# Antibody substitutions against a DUF4873 protein

The target is a DUF4873 domain-containing protein from Mycobacteriaceae.

Target sequence, whose residues carry no prefix: MTAHDDGVYAGPASLVVDDQRHPVRIRLTGHLNAFDGHYHWQGTVHDAPAEVKAGRAVVLCIGDRDAPARLLEHTAAGDLMISGTGCPPFWP

Starting antibody Fv, with heavy (H:) and light (L:) chains each numbered sequentially: VH: QVQLVQSGAEVKKPGASVKVSCKAFGYVSTNYDIHWVRQAPGQGLEWVGWILPKNGETRYAQKFQGRVTMTRDTSISTAYMELSRLRSDDTAVYYCARPSERFRHALGSWGQGTMVTVSS VL: DIQMTQSPSSVSASVGDRVTIACQASQYINAYLNWYQQRPGKAPQLLIYAAENRHSGVPSRFSGSGSGTDFTLTINSLQPEDFATYYCQQPYNEPWTFGGGTKLEIK

Backbone model:
């Protein structure tokens, strides 16, 4: 486990859903959860195409790093929420 | 599509070494690690380790540490796995495999396998 | 090391049947869970990655689910080409480990 940081990413990303890659913009934050010992990260996906559905397990790609994530419900503003655990794809 | 083609079957005696090659055809980035996985006859799959062709960095499963060496020659798009001090329980098909471009933690392309038989 | 336990070890089924294969990790692996199909005498082929995502060319009758430690592969309406051995695999921690396999045989 690396040292803690506040972990903020805002910028371009891709969502992979059943081998289809969808360019999006994403804003993520994260934290180390002291109770389970895992890094948790979550945020919003902007510009996702309509065929990308909530409730799916997906792969989030930023640069040449990737990690599993889960798409959650939409916000009131209509952005798709996303969460993940473990090493996020925005770390160097 | 990436295609991985491995060297032919080998028959070895205990104590010998074997070196298996894995040549990549098609568009191949050296920034994708090449994994080696083996399968003893009638058995499941066992991960041996990986090599990153870009810089030659390797990781080996602990049980093979000290007996396995992975190398590469990027000029011919070829990775190698050498296993030394062979024992009869090293008899297996050895596969090379490359991650999917969609998820680097999943082995999306596999070589055809190389049977290595170790018998006295 | 993370142990991956598959069940059942074998199953007999008929064309058209629905089959569910279970895979359990000995510790938390998030959704770092892949499924491979291996036909006799052939190399494994990637089927499902990151728990639920079908690899290119994989028919929709294959679906994966789960997260954390408990995962399933479901095959709806079995076809003759689906009779093979199925392996789950975790890439969460090194060494990467595979389940013991589930052999799917024609009844």
């Amino acid at each position: 486990m690396t040292a803690h940081d506040d972990g903020v990413y805002a910028g371009p990303a891709s969502l992979v859903v059943d081998d289809q890659r969808h360019p999006v913009r994403i804003r993520l934050t994260g934290h180390l959860n002291a109770f389970d010992g895992h890094y948790h990260w979550q945020g919003t996906v902007h510009d996702a195409p309509a065929e990308v559905k909530a409730g799916r397990a997906v792969v989030l790609c930023i640069g040449d790093r990737d990690a599993p994530a889960r798409l959650l419900e939409h916000t009131a503003a209509g952005d798709l929420m996303i969460s993940g655990t473990g090493c996020p794809p925005f770390w160097p | 599509q990436v295609q991985l083609v491995q060297s032919g079957a080998e028959v070895k005696k205990p104590g010998a070494s074997v070196k298996v090659s894995c040549k990549a055809f098609g568009y191949v980035s050296t920034n994708y690690d090449i994994h080696w996985v083996r399968q003893a006859p009638g058995q499941g799959l066992e991960w041996v380790g990986w090599i990153l062709p870009k810089n030659g960095e390797t990781r080996y499963a602990q049980k093979f540490q000290g007996r396995v060496t992975m190398t590469r020659d990027t000029s011919i798009s070829t990775a190698y796995m050498e296993l030394s001090r062979l024992r009869s329980d090293d008899t297996a098909v050895y596969y090379c495999a490359r991650p999917s471009e969609r998820f680097r933690h999943a082995l999306g392309s596999w070589g055809q396998g190389t049977m290595v038989t170790v018998s006295s | 090391d993370i142990q991956m336990t598959q069940s059942p070890s074998s199953v007999s089924a008929s064309v058209g049947d629905r089959v569910t294969i279970a895979c359990q990790a000995s510790q938390y692996i998030n959704a770092y869970l892949n499924w491979y199909q291996q036909r006799p005498g052939k190399a494994p082929q990637l089927l499902i990655y990151a728990a639920e995502n079908r690899h290119s060319g994989v028919p929709s009758r294959f679906s994966g689910s789960g997260s954390g430690t408990d995962f399933t592969l479901t095959i709806n309406s079995l076809q003759p080409e689906d009779f093979a051995t199925y392996y789950c695999q975790q890439p969460y921690n090194e060494p990467w480990t595979f389940g013991g396999g589930t052999k799917l045989e024609i009844k």

All structures and binding effects here are model predictions, and experiments might show something different.

## H:R102S

H:R102, in CDR-H3, touches V16 and D19, hydrogen-bonds to the D19 backbone and lies near R21. How does serine compare?

Result: The candidate ranks better and becomes the parent for further substitutions. H:S102 hydrogen-bonds to D19, and CDR-L2 gains contacts with D18 and D19, although L:Y28 loses its packing against T85. Removing a positive charge beside R21 probably relieves repulsion.

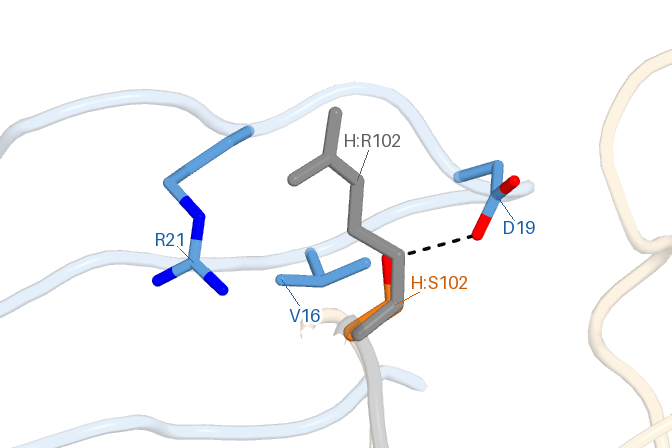
H:R102S, with the old side chain gray, the new one orange, and target V16, D19 and R21 blue. Only one of the repeated predictions is pictured each time, with dashes for its possible hydrogen bonds; only those that persist from model to model count as bonds in the text.

## L:E52W

L:E52, in CDR-L2, rests against A57 and forms a salt bridge with R70. What does tryptophan do here?

Result: Computed binding goes down, so glutamate stays. The ring touches A57 and R70 but cannot pair charges, and L:Y49 and L:N53 lose hydrogen bonds to the target backbone. Packing seems a poor exchange for these polar contacts.

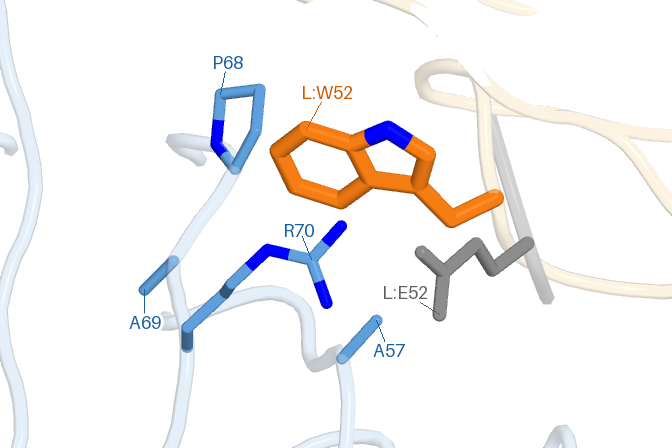
L:E52W beside target A57, P68, A69 and R70.

## L:S56N

L:S56, in CDR-L2, lies against D19 and hydrogen-bonds to it through both backbone and side chain. How does asparagine fare?

Result: It ranks about level with the parent, which is retained. The side-chain hydrogen bond disappears while the other contacts persist, suggesting that this bond contributes little.

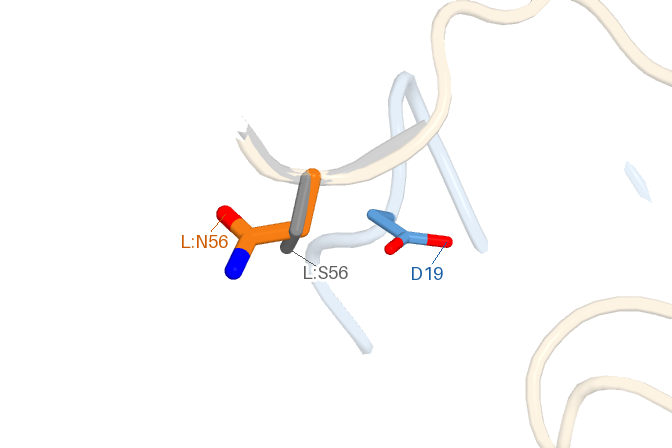
L:S56N beside target D19.

## L:Y32F

L:Y32, in CDR-L1, sits against P68. What happens when phenylalanine removes its hydroxyl?

Result: The candidate scores below the parent and is dropped. The ring still meets P68. The hydroxyl apparently matters, though the contacts do not show why.

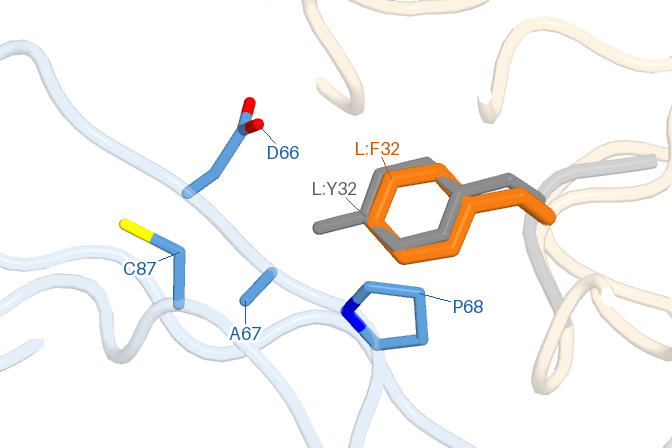
L:Y32F with target D66, A67, P68 and C87.

## H:S102Y

H:S102 hydrogen-bonds to D19. What follows from placing a much larger tyrosine here?

Result: Computed binding is essentially unchanged, and serine stays. Tyrosine trades the hydrogen bond for packing against V16, D19 and R21. Since small and large neutral residues do equally well, the original arginine's drawback was probably its charge.

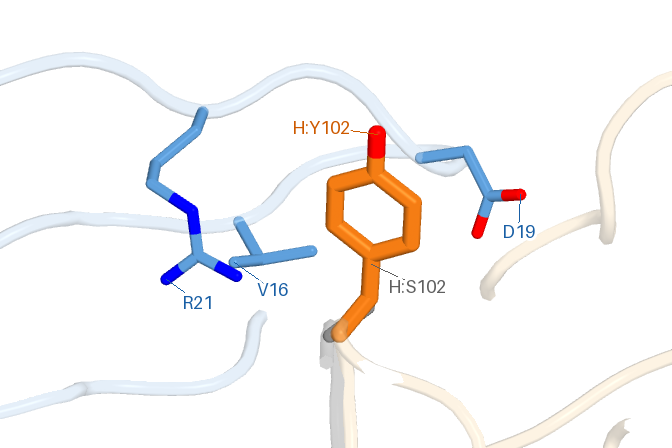
H:S102Y among target V16, D19 and R21.

## H:F103V

H:F103, in CDR-H3, spans V59, D66 and P68. How does valine, smaller but still hydrophobic, compare?

Result: It comes out far behind in the prediction and is discarded. Valine reaches only V59, and other contacts go too, including the backbone hydrogen bond from H:E101 to R21. The ring likely both covers this patch and positions its loop.

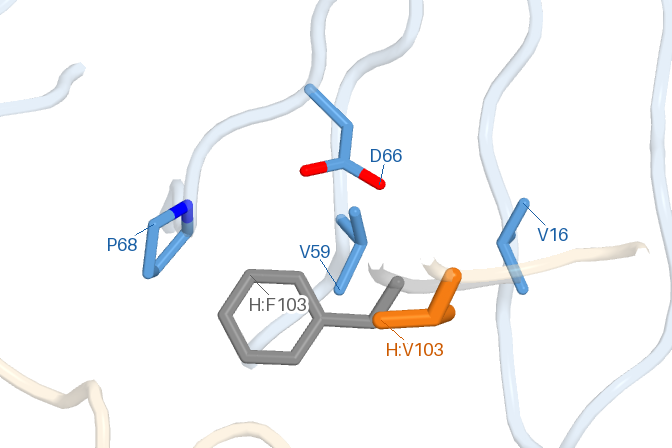
H:F103V with target V16, V59, D66 and P68.

## L:Y32I

L:Y32 offers P68 an aromatic side chain. What is the effect of a branched aliphatic one?

Result: Isoleucine ranks far worse, so tyrosine remains. Contact with P68 survives, but L:N53 loses its hydrogen bonds to the D18 and A57 backbones. The different shape may disturb how the light chain sits.

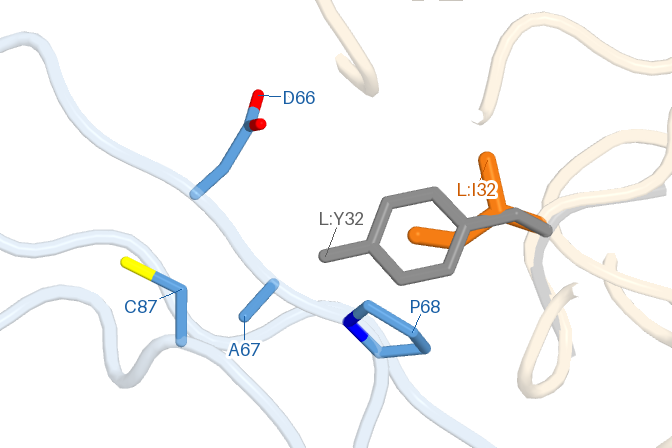
L:Y32I near target D66, A67, P68 and C87.

## L:A50F

L:A50, in CDR-L2, only grazes V59. What does a phenylalanine ring change?

Result: The substitution is expected to reduce affinity greatly and is rejected. The complex cannot be modelled reliably, so no new contacts can be assigned. The ring may simply lack room.

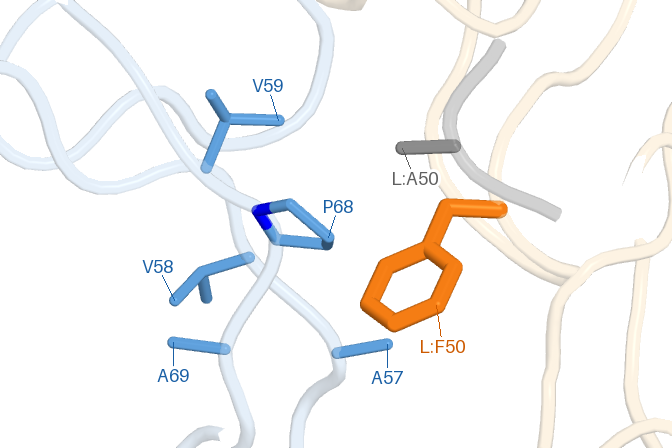
L:A50F with target A57, V58, V59, P68 and A69.

## L:Y32D

L:Y32 leans on P68. How does a short, negatively charged aspartate perform?

Result: It scores below the parent and is set aside. Aspartate also touches P68, so that contact alone cannot explain the preference for tyrosine. Taken together, the replacements suggest that both a ring and a polar tip are useful.

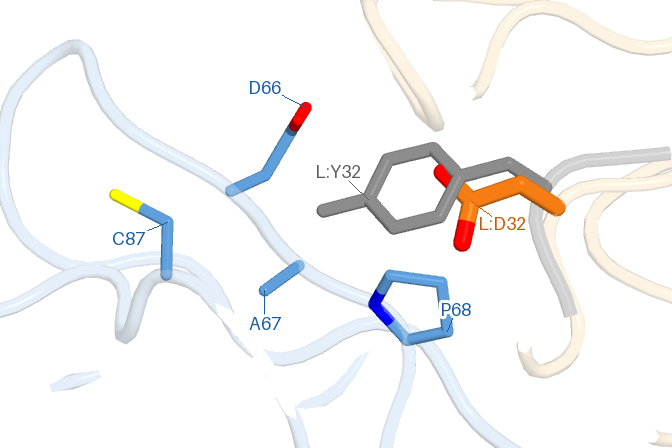
L:Y32D alongside target D66, A67, P68 and C87.

## H:R104G

H:R104, in CDR-H3, lies against D66 and hydrogen-bonds to it through its own backbone. What happens without the side chain?

Result: Computed binding falls, and arginine is kept. Glycine preserves the hydrogen bond but loses the packing. A more flexible loop and the loss of positive charge near D66 may add to the cost.

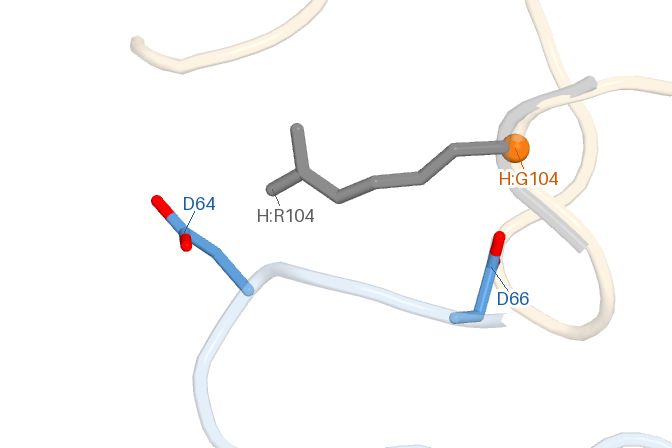
H:R104G beside target D64 and D66.

## L:S56R

L:S56 touches and hydrogen-bonds to the acidic D19. How does a positively charged arginine compare?

Result: The two rank about the same, so the parent stands. Arginine keeps the backbone hydrogen bond and forms a salt bridge with D19, while L:H55 loses its hydrogen bond to that residue. Gain and loss may cancel.

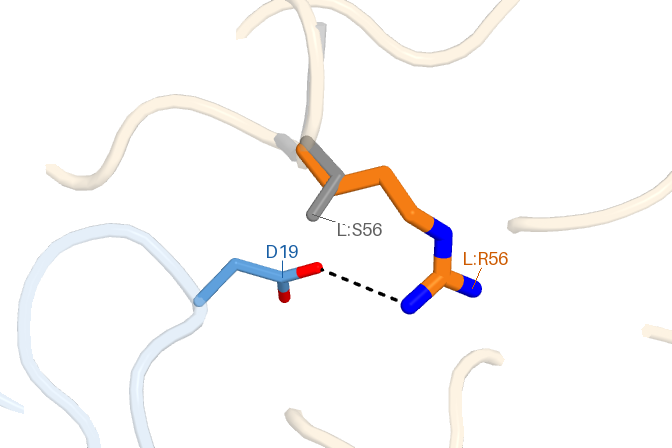
L:S56R next to target D19.

## H:H105Y

H:H105, in CDR-H3, makes only marginal contact with D66. What does tyrosine do in its place?

Result: The candidate ranks worse and is not carried forward. Tyrosine's contact with D66 is just as faint, leaving the decline unexplained.

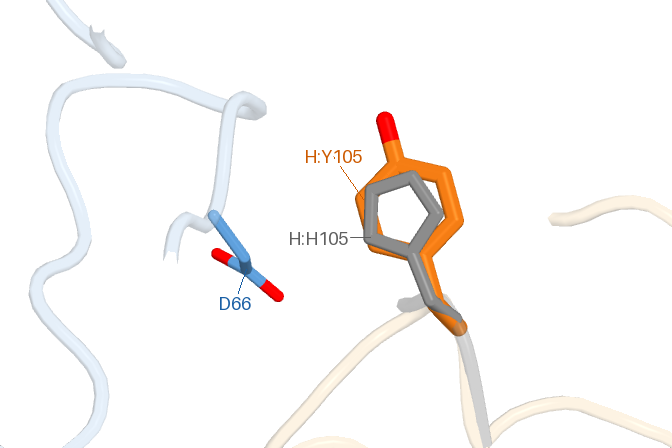
H:H105Y near target D66.

## L:E52F

L:E52 touches A57 and pairs with the charge of R70. How does phenylalanine fare?

Result: It comes out behind in the prediction, leaving the parent in place. The A57 contact remains, but the salt bridge goes, as do the same L:Y49 and L:N53 hydrogen bonds lost with tryptophan. This again suggests a role for the carboxylate.

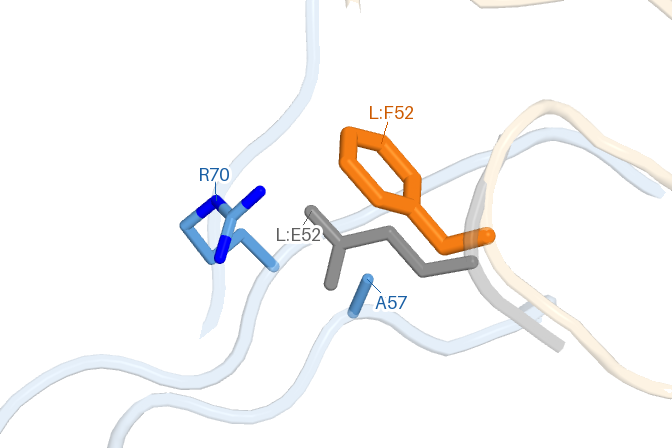
L:E52F with target A57 and R70.

## L:N30S

L:N30, in CDR-L1, hydrogen-bonds to the T85 backbone. What is the effect of the shorter serine?

Result: The candidate scores above the parent and replaces it. Serine keeps the hydrogen bond, and L:Y28 regains its packing against T85. A shorter side chain may let the loop settle closer.

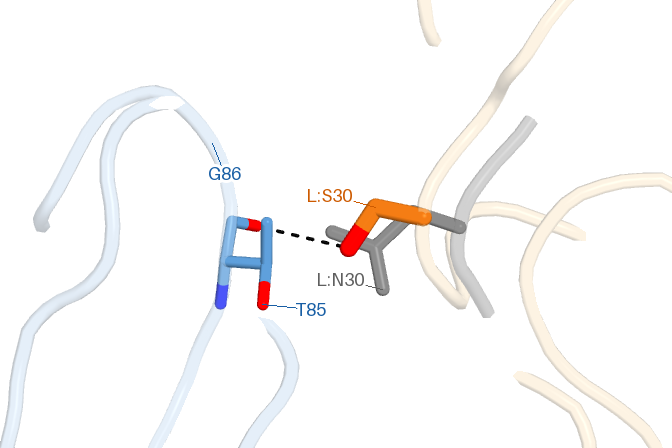
L:N30S beside target T85 and G86.

## L:A31L

L:A31, in CDR-L1, contacts P68. What happens with the bulkier leucine?

Result: Computed binding goes up, making this the new parent. Leucine reaches A57, P68, A69 and R70, and L:E52 gains a salt bridge with R56, although L:A50 loses contact with P68. Leucine probably fills space that alanine leaves empty.

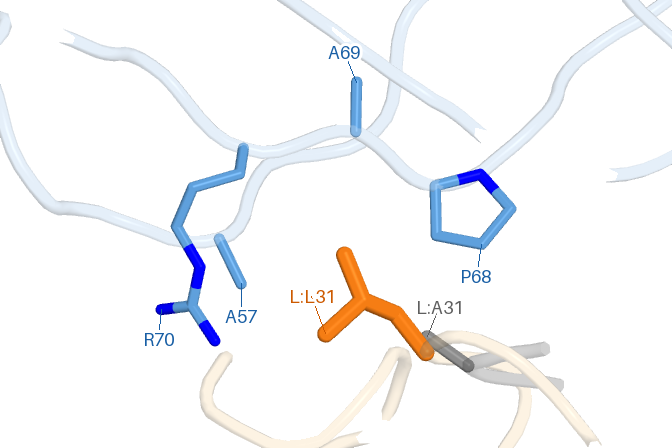
L:A31L among target A57, P68, A69 and R70.

## L:N53A

L:N53, in CDR-L2, hydrogen-bonds to R56 and to the backbones of D18 and A57. How does alanine compare?

Result: This substitution is expected to reduce affinity and is not adopted. Alanine has no lasting target contact, L:Y49 loses some contacts with D19, and the salt bridge from L:E52 to R56 breaks. The amide seems to organize the surrounding polar network.

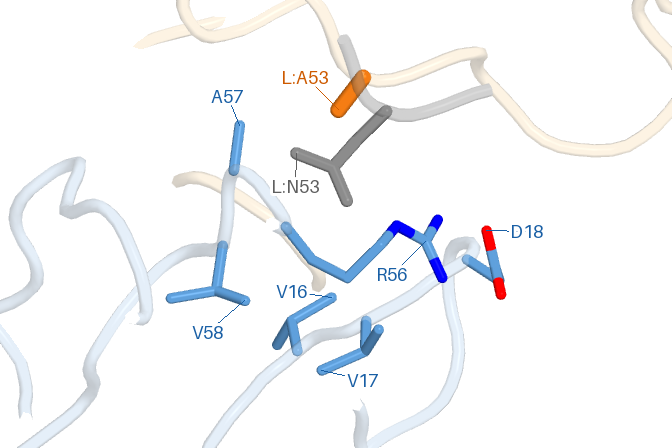
L:N53A with nearby target residues, including D18, R56 and A57.

## L:E52L

L:E52 now forms salt bridges with R56 and R70, touches A57 and hydrogen-bonds to its backbone. What does leucine, similar in size but nonpolar, change?

Result: The candidate ranks far worse, and glutamate stays. Only the packing against A57 survives. With leucine and both aromatics behind their parents, lost charge is a likelier common cause than excess bulk.

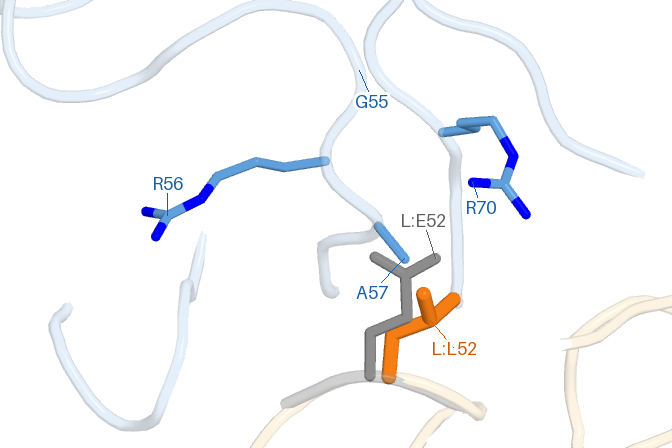
L:E52L beside target G55, R56, A57 and R70.

## H:R102S + L:N30S + L:A31L

This combination is the best design. It ranks far better than the start, and its interface is predicted with confidence.

Final sequence: VH: QVQLVQSGAEVKKPGASVKVSCKAFGYVSTNYDIHWVRQAPGQGLEWVGWILPKNGETRYAQKFQGRVTMTRDTSISTAYMELSRLRSDDTAVYYCARPSESFRHALGSWGQGTMVTVSS VL: DIQMTQSPSSVSASVGDRVTIACQASQYISLYLNWYQQRPGKAPQLLIYAAENRHSGVPSRFSGSGSGTDFTLTINSLQPEDFATYYCQQPYNEPWTFGGGTKLEIK

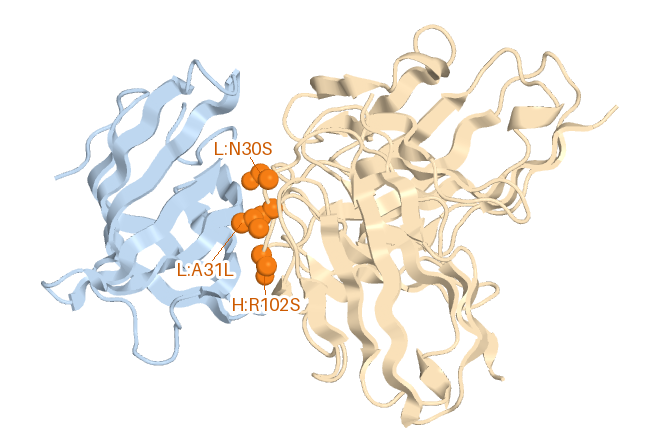
The final complex, with the target pale blue, the binder pale orange and the side chains of H:R102S + L:N30S + L:A31L as orange spheres.

## What this target wants from a binder

The predictions favor hydrophobic cover over A57, V59 and P68, supplied by the ring of H:F103, leucine at L:31 and tyrosine at L:32, where even phenylalanine falls short.

Around that patch, they favor matched polar groups. L:E52 pairs with R56 and R70, L:N53 hydrogen-bonds to the target backbone, L:R54 pairs with D18, and framework residue L:Y49 engages D19. H:R104 lies against D66, and a small serine at L:30 suits the T85 backbone. There is more freedom at H:102, which accepts neutral serine or tyrosine, and at L:56, where serine, asparagine and arginine rank alike.

The predictions disfavor positive charge at H:102 beside R21, hydrophobic replacements for L:E52, a bulky ring at L:50, tyrosine at H:105, and trimming the side chains of H:F103, H:R104 or L:N53.